The target is a bacterial lipocalin-like domain-containing protein. Its site combines acidic loops with a nonpolar patch of prolines and strand residues, and the binder is an antibody Fv.

Target sequence: MKIPKILTLCLCFVLLFTNTQCDEDDEVSSPCNQIVVIDNNLYDTAESDDFSLVSAEVNDNCLFINVSASGCDGNTWSMVLVDSGSIAESSPEQRFLKFIFSNDESCLAVFSQERSFDLTQLQINDSNEIVLNIDGFPEPLLYVY

Starting antibody: VH: QVQLVQSGGGLVKPGGSLRLSCAASGFNFSKYYMSWIRQAPGKGLEWVSDIGRKEDDTEYADFVKGRLTISRDNVKNSMYLHMNSLRVEDTAVYYCARIGIADNVWGQGTLVTVSA VL: EIVMTQSPGTLSLSPGETATLSCRASQMVIELFLAWYQQRRGQAPRLLIYGASNRATDTPDRFRGSGSGTDFILTISRLEPEDFAVYYCQYRYGGPLTFGQGTKLEIK

The two are predicted to dock like this:
């Protein structure tokens, strides 16, 4: 009548092979890959490797950014979205972000990769929308929450 | 439920005065910029004035400067349009509104008629 | 000051047809701040489209916004009786709210 711990571990292990996480009851049910880093110093000082913006779109609480660059397969590319921590008091409020792309691949083939960023940390109390200004992007984006 | 409820319109003679009121409920009124927009009979929409989160953050259309004054009372969750030196061409339905990018809230409109 | 010019002034169509409404800005605008409104007779305006192409809450999918730069289009497919109304484009970036003069969509 005891359930062996090995059976529980096998269930979690199978879920890991499908990229499914075991149950985590926190606010972790976000479909986004990574968070936005709120850091004024990083915003001011970080440098980005070259990329071409393919698309940027907010859907629910995620910002999806698709970029292209030369590389080998794009699988080791790093993408970080940094928020300055500064908020302009216009209506709606505005935030200022920088997209930091890192590419150590030396091949000459062109690839594209998409990453998604959890915007929930950027919410402003008693507001239902904010304008996201991302340095170097052609247009601002709207986050509605 | 989010809403804006208007009052204070009516019939006045040229040179007269009125105060329009807009009562907000269902949201944190003090956080939002607010607007007055008018529509003369059979005509299009025309922006009149904005007020920011604080009482002194006001902006007016050129045609109304000096005659109309926007104000707000964040304790009473209310916005006002103080109308003075009214002219026949000020005859319109006046709307209060919370104008966002993806989300708007409009009052029901208040008719102001300026007639001799 | 930016001026928004709508055409046509009046458009007469039948239910089931497709309406194409135009809005031209006097200078380049930021698409995020370009909106379309519907006003049915006796009612307050209602937001239909924001950011030039995004449908607002409860906007049926037969309403489609498009365009960039200075030229913007509202397309209404499969016209329903409730779609015969006045439509306004609107822009604001930092300054005054600017409305187009409106396009009246009336039943033929």
């Amino acid at each position: 009548m005891k359930i062996p711990k090995i059976l529980t571990l096998c269930l979690c292990f199978v879920l890991l092979f499908t990229n499914t996480q075991c149950d985590e009851d926190d606010e972790v049910s976000s479909p986004c890959n990574q968070i936005v880093v709120i850091d004024n110093n990083l915003y001011d000082t970080a440098e980005s490797d070259d990329f071409s913006l393919v698309s940027a779109e907010v859907n629910d609480n995620c910002l999806f950014i698709n970029v292209s660059a030369s590389g080998c397969d794009g699988n080791t590319w790093s993408m970080v979205l940094v928020d300055s921590g500064s908020i302009a008091e216009s209506s709606p409020e505005q935030r200022f972000l920088k997209f930091i792309f890192s590419n150590d691949e030396s091949c000459l083939a062109v690839f594209s990769q998409e990453r998604s960023f959890d915007l929930t940390q950027l919410q402003i109390n008693d507001s239902n929308e904010i304008v996201l200004n991302i340095d170097g992007f052609p247009e601002p984006l709207l986050y509605v929450y | 439920q989010v809403q804006l409820v208007q009052s204070g319109g009516g019939l006045v003679k040229p040179g007269g005065s009125l105060r329009l009121s807009c009562a907000a409920s269902g949201f944190n009124f003090s956080k939002y910029y607010m607007s007055w927009i008018r529509q003369a009979p059979g005509k299009g929409l025309e922006w009149v004035s904005d007020i920011g989160r604080k009482e002194d953050d006001t902006e007016y259309a050129d045609f109304v400067k000096g005659r109309l004054t926007i104000s707000r009372d964040n304790v009473k969750n209310s916005m006002y349009l103080h109308m003075n030196s009214l002219r026949v061409e000020d005859t319109a339905v006046y709307y209060c509104a919370r104008i966002g990018i993806a989300d708007n809230v409009w009052g029901q409109g208040t008719l102001v008629t300026v007639s001799a | 000051e930016i001026v928004m010019t709508q055409s046509p002034g009046t458009l007469s169509l039948s239910p089931g047809e497709t309406a194409t409404l135009s809005c031209r800005a006097s200078q380049m605008v930021i698409e995020l701040f370009l909106a379309w409104y519907q006003q049915r007779r006796g009612q307050a305006p209602r937001l239909l489209i924001y950011g030039a192409s995004n449908r607002a809450t409860d906007t049926p999918d037969r309403f489609r916004g498009s365009g960039s730069g200075t030229d913007f289009i509202l397309t209404i497919s499969r016209l329903e009786p409730e779609d015969f109304a006045v439509y306004y484009c609107q822009y604001r970036y930092g300054g005054p709210l600017t409305f187009g003069q409106g396009t009246k969509l009336e039943i033929k």

Numbering runs sequentially along each chain. All structures here are computer models, and the effects on binding are predicted from them, not measured.

At the start, heavy-chain Y33 and R53 meet the target's E89–E93 loop, while heavy-chain N28 and K31 lie against target D126. Heavy-chain I101 and light-chain L32 cover the target's nonpolar P92, V131, P140 and L142.

What happens with heavy-chain R53K and A102S plus light-chain I30F and F33Y? This variant is expected to be a stronger binder and becomes the working design. Heavy-chain K53 trades arginine's hydrogen bonds to the target backbone for a salt bridge to E89, keeping the one to E93. Heavy-chain S102 adds a hydrogen bond to target E129. Light-chain F30 reaches target E139 as well as P140, while light-chain Y33 stays peripheral. The added polar contacts plausibly suit this acidic site, though no single mutation can take the credit.

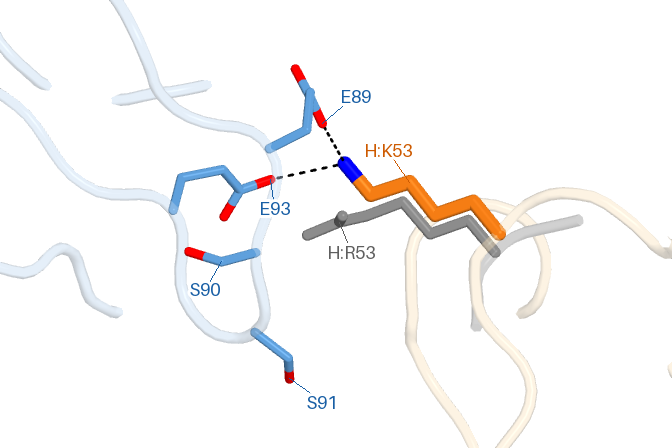
Heavy-chain R53K, with the old side chain gray, the new one orange, and target E89, S90, S91 and E93 blue. Each close-up shows one of several predicted models, with close polar atoms joined by dashes; some don't hold up in repeat predictions, and the text doesn't count them.

How about heavy-chain K31L with light-chain F30Y? A weaker binder is expected, so neither is kept. The leucine still rests on target D126, and the tyrosine on E139 and P140. These unchanged contacts do not explain the loss.

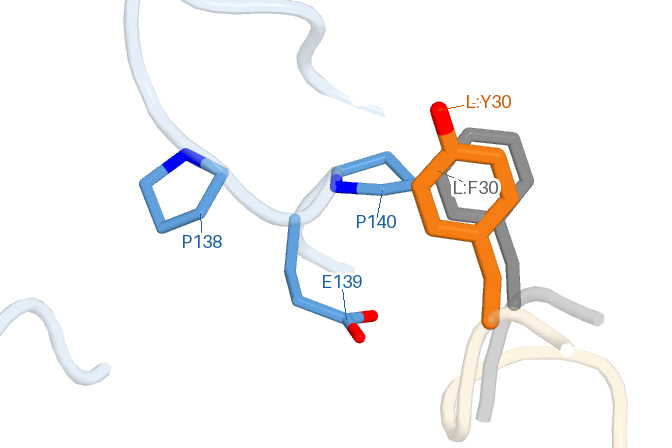
Light-chain F30Y beside target P138, E139 and P140.

What do heavy-chain G100I and light-chain Y33W do? The pair is expected to make a weaker binder. Both positions previously only grazed the target; now isoleucine presses against its E129 and tryptophan against P92 and V131. The added bulk may crowd the interface or shield E129's charge from water.

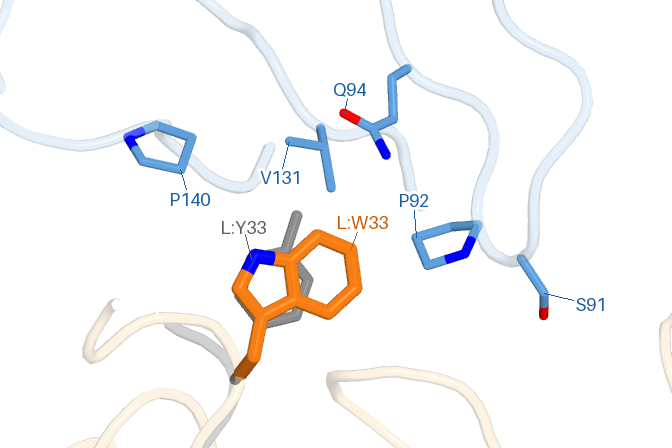
Light-chain Y33W among target P92, Q94, V131 and P140.

Where do heavy-chain N28H and D103L with light-chain F30Y and L32Y lead? To what is expected to be a much weaker binder, with no reliable placement on the target. Heavy-chain N28 hydrogen-bonds to target D126 in the working design, and light-chain L32 fits against V131, P140 and L142. Disturbing either could matter.

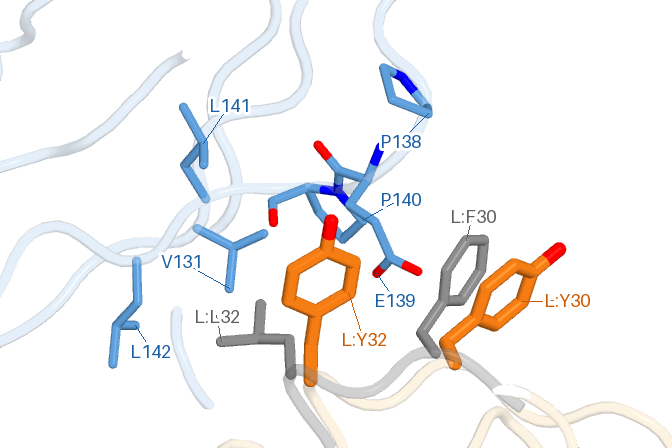
Light-chain L32Y and F30Y, laid onto the working design's pose near target V131, E139, P140 and L142.

And heavy-chain Y33H, I101V and D103S with light-chain F30H? This variant is also expected to be a far weaker binder, and its position is uncertain. Smaller side chains may lose the packing of heavy-chain Y33 on target S90 and S91, and of heavy-chain I101 on P92 and L142.

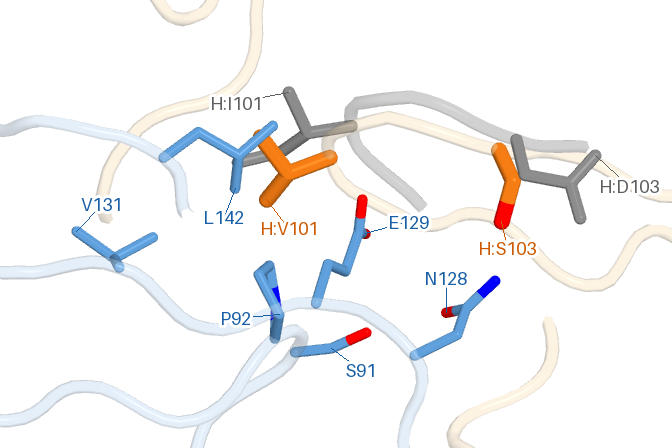
Heavy-chain I101V and D103S, overlaid on the working design's pose near target P92, N128, E129 and L142.

What follows from heavy-chain K31S and G100L? The result is expected to be a stronger binder, and both mutations join the working design. Serine keeps the contact with target D126. Where glycine only brushed target E129, leucine packs against S91 and P92. The earlier isoleucine at this position leaned on E129 instead, so where the bulk lands may matter more than its size, although neither mutation is tested alone.

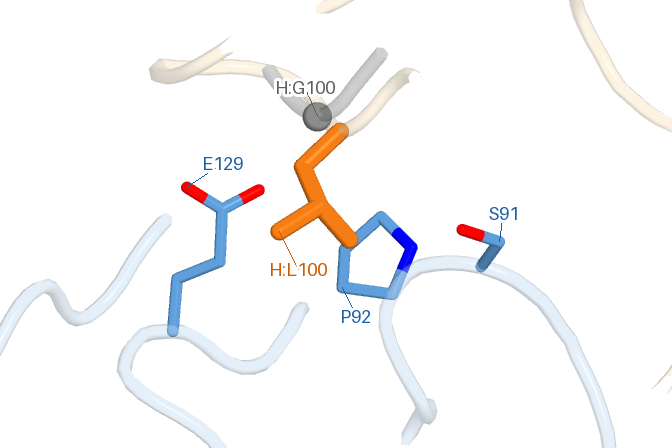
Heavy-chain G100L with target S91, P92 and E129.

How do heavy-chain Y33R, L100F and D103K fare with light-chain L32K? A much weaker binder is expected, and no dependable complex emerges. Positive charge might seem suited to an acidic target, but light-chain L32 sits on nonpolar residues, where burying lysine is probably costly. The variant also gives up heavy-chain Y33, which hydrogen-bonds to the backbone of target E89 and S90.

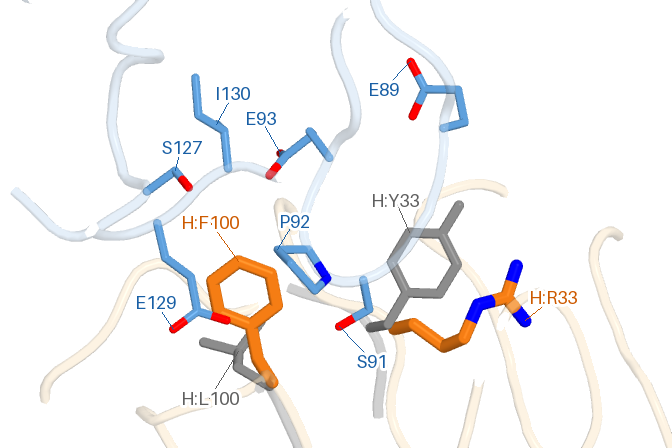
Heavy-chain L100F and Y33R, placed on the working design's pose near target E89, S91, P92 and E129.

What of heavy-chain S31L, Y33N and I101E with light-chain Y50L? This is expected to be a far weaker binder, and it docks differently. Heavy-chain N33 now hydrogen-bonds to target S70, heavy-chain E101 skims S52, S68 and V110, and light-chain position 50 loses target L142. A glutamate facing the nonpolar patch, close to target E129, plausibly disfavors the original arrangement.

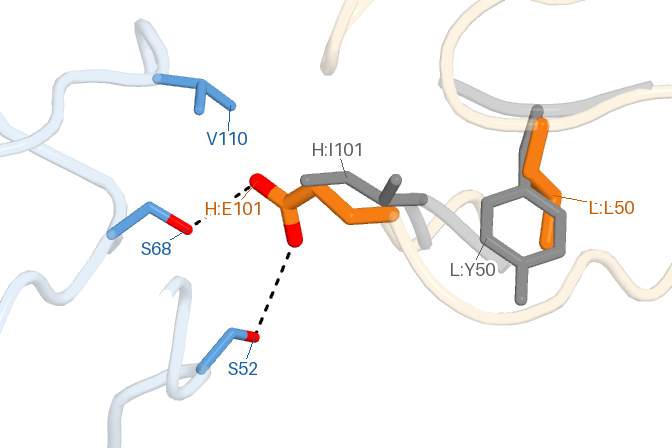
Heavy-chain I101E and light-chain Y50L, with the old binder laid onto the new pose near target S52, S68 and V110.

What if the heavy chain takes S31M, Y33W, I101P and S102N? The variant is expected to be a much weaker binder. Tryptophan keeps tyrosine's packing but loses its hydrogen bonds. Proline, which has no backbone NH, loses target E129 and L142, and asparagine drops serine's bonds to E129. Heavy-chain N28 and I99 also lose their bonds to target D126 and S91. New light-chain hydrogen bonds to target E139 and Q94 apparently cannot compensate.

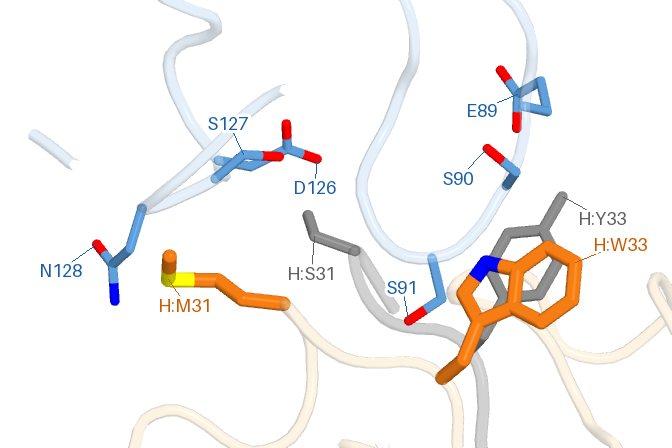
Heavy-chain Y33W and S31M near target E89, S90, S91, D126 and S127.

What comes of heavy-chain I99L with light-chain G94E? Binding is expected to be about the same, and the working design stands. Heavy-chain position 99 bonds to target S91 through its backbone, which leucine does too. Light-chain position 94 makes no lasting contact in either form.

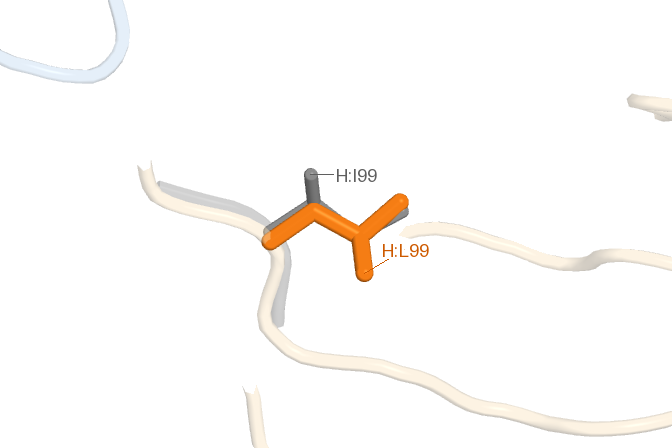
Heavy-chain I99L, with no target residue close enough to draw.

How does the antibody respond to heavy-chain Y32M and I101F with light-chain L32V and Y33W? It is expected to be a far weaker binder and cannot be placed with confidence. Methionine lacks the hydroxyl of heavy-chain Y32, a residue that bonds to the backbone of target D126. Reshaping both side chains that share target L142 may also spoil the fit.

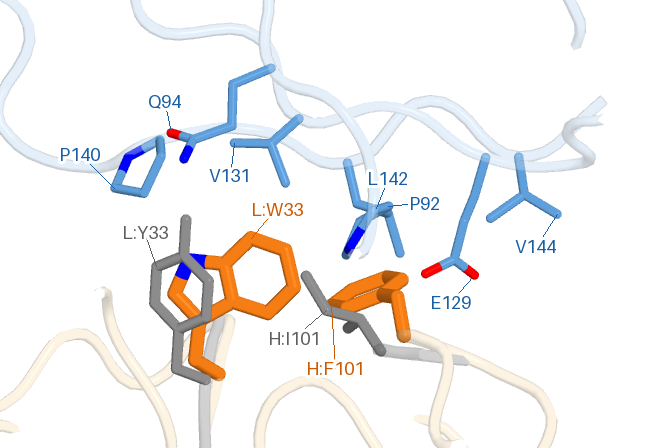
Heavy-chain I101F and light-chain Y33W, superimposed on the working design's pose near target P92, E129, V131 and L142.

What about heavy-chain I99L paired with light-chain E31K? An equally strong binder, more or less, is expected, and neither mutation is carried forward. Lysine removes a like-charge pairing with target E139 and lies against it, while both positions keep their backbone hydrogen bonds. No salt bridge appears, which may be why reversing the charge does so little.

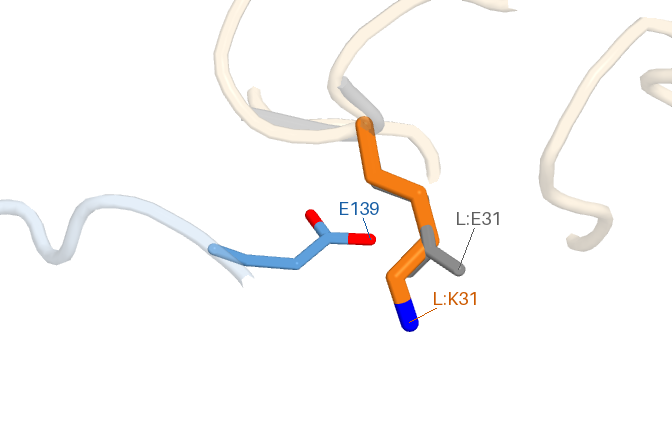
Light-chain E31K beside target E139.

Where do heavy-chain Y33W and S102A with light-chain L32F and Y33F leave us? With a variant expected to be a much weaker binder, whose docking is unresolved. The heavy chain loses hydroxyls at positions that bond to target E89, S90 and E129, and a rigid ring may fit the nonpolar patch less well than light-chain L32.

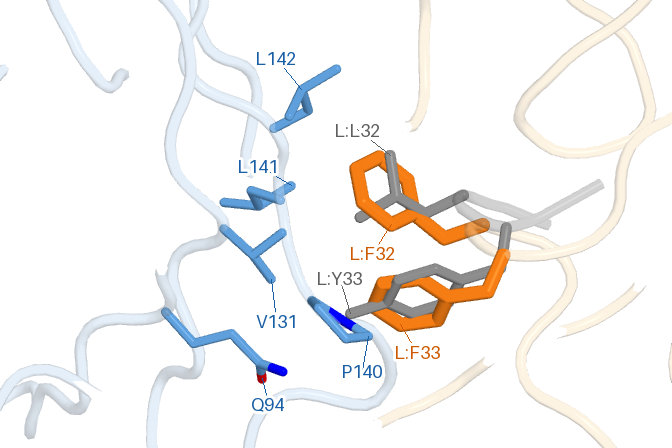
Light-chain L32F and Y33F near target Q94, V131, P140 and L142.

What is the effect of heavy-chain Y32E with light-chain F30Y? The expectation is a weaker binder. Glutamate loses the hydrogen bond to the backbone of target D126 and brings negative charge near that acid. This seems the likelier cause, since the light-chain ring keeps its contacts, but F30Y is never tested alone.

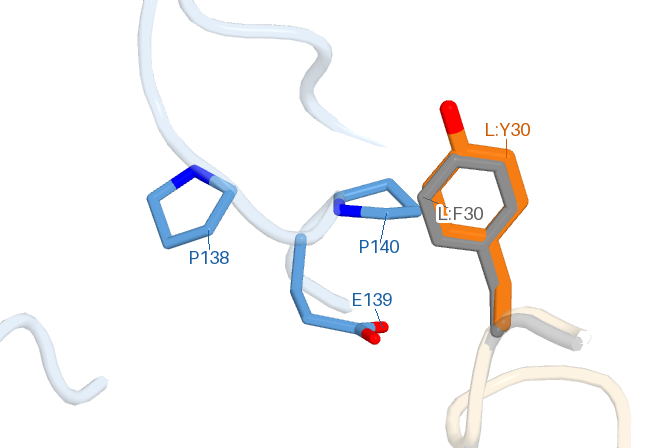
Light-chain F30Y with target P138, E139 and P140.

And heavy-chain Y32R, Y33G and K53I with light-chain L32W? A far weaker binder is expected, with no trustworthy model of the complex. The variant replaces residues that hydrogen-bond to two target loops, removes the lysine paired with target E93, and enlarges the side chain on the nonpolar patch. Their separate costs cannot be told apart.

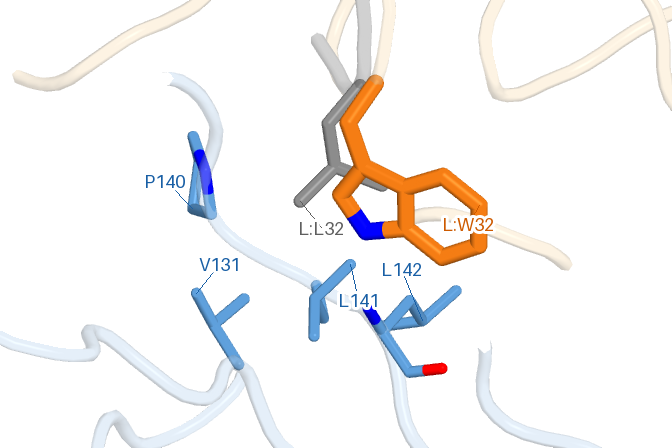
Light-chain L32W, set onto the working design's pose near target V131, P140, L141 and L142.

The best design overall therefore carries heavy-chain K31S, R53K, G100L and A102S with light-chain I30F and F33Y. It is expected to be a much stronger binder than the starting antibody, and its interface is modelled with confidence.

Final antibody: VH: QVQLVQSGGGLVKPGGSLRLSCAASGFNFSSYYMSWIRQAPGKGLEWVSDIGKKEDDTEYADFVKGRLTISRDNVKNSMYLHMNSLRVEDTAVYYCARILISDNVWGQGTLVTVSA VL: EIVMTQSPGTLSLSPGETATLSCRASQMVFELYLAWYQQRRGQAPRLLIYGASNRATDTPDRFRGSGSGTDFILTISRLEPEDFAVYYCQYRYGGPLTFGQGTKLEIK

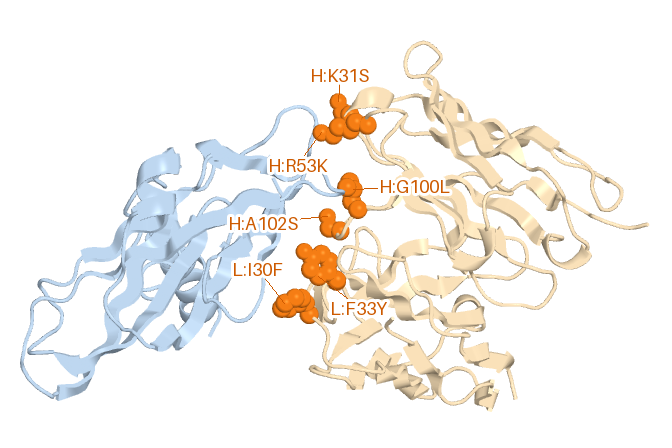
The final complex, with the target pale blue, the antibody pale orange, and side chains that differ from the start as orange spheres.

So what does this target want? Over its P92, V131, P140 and L142, the predictions favor aliphatic side chains at heavy-chain L100 and I101 and light-chain L32, flanked by the rings of light-chain F30 and Y50. Around that patch they favor polar heavy-chain partners: Y33 for the backbone of target E89 and S90, K53 for target E93, S102 for target E129, and N28 and Y32 for target D126.

They disfavor charges or larger rings at heavy-chain I101 and light-chain L32, and the loss of either tyrosine at heavy-chain positions 32 and 33. Every variant altering heavy-chain Y33, heavy-chain I101 or light-chain L32 is predicted to bind much more weakly. Those mutations always come with others, but these are the first positions to preserve.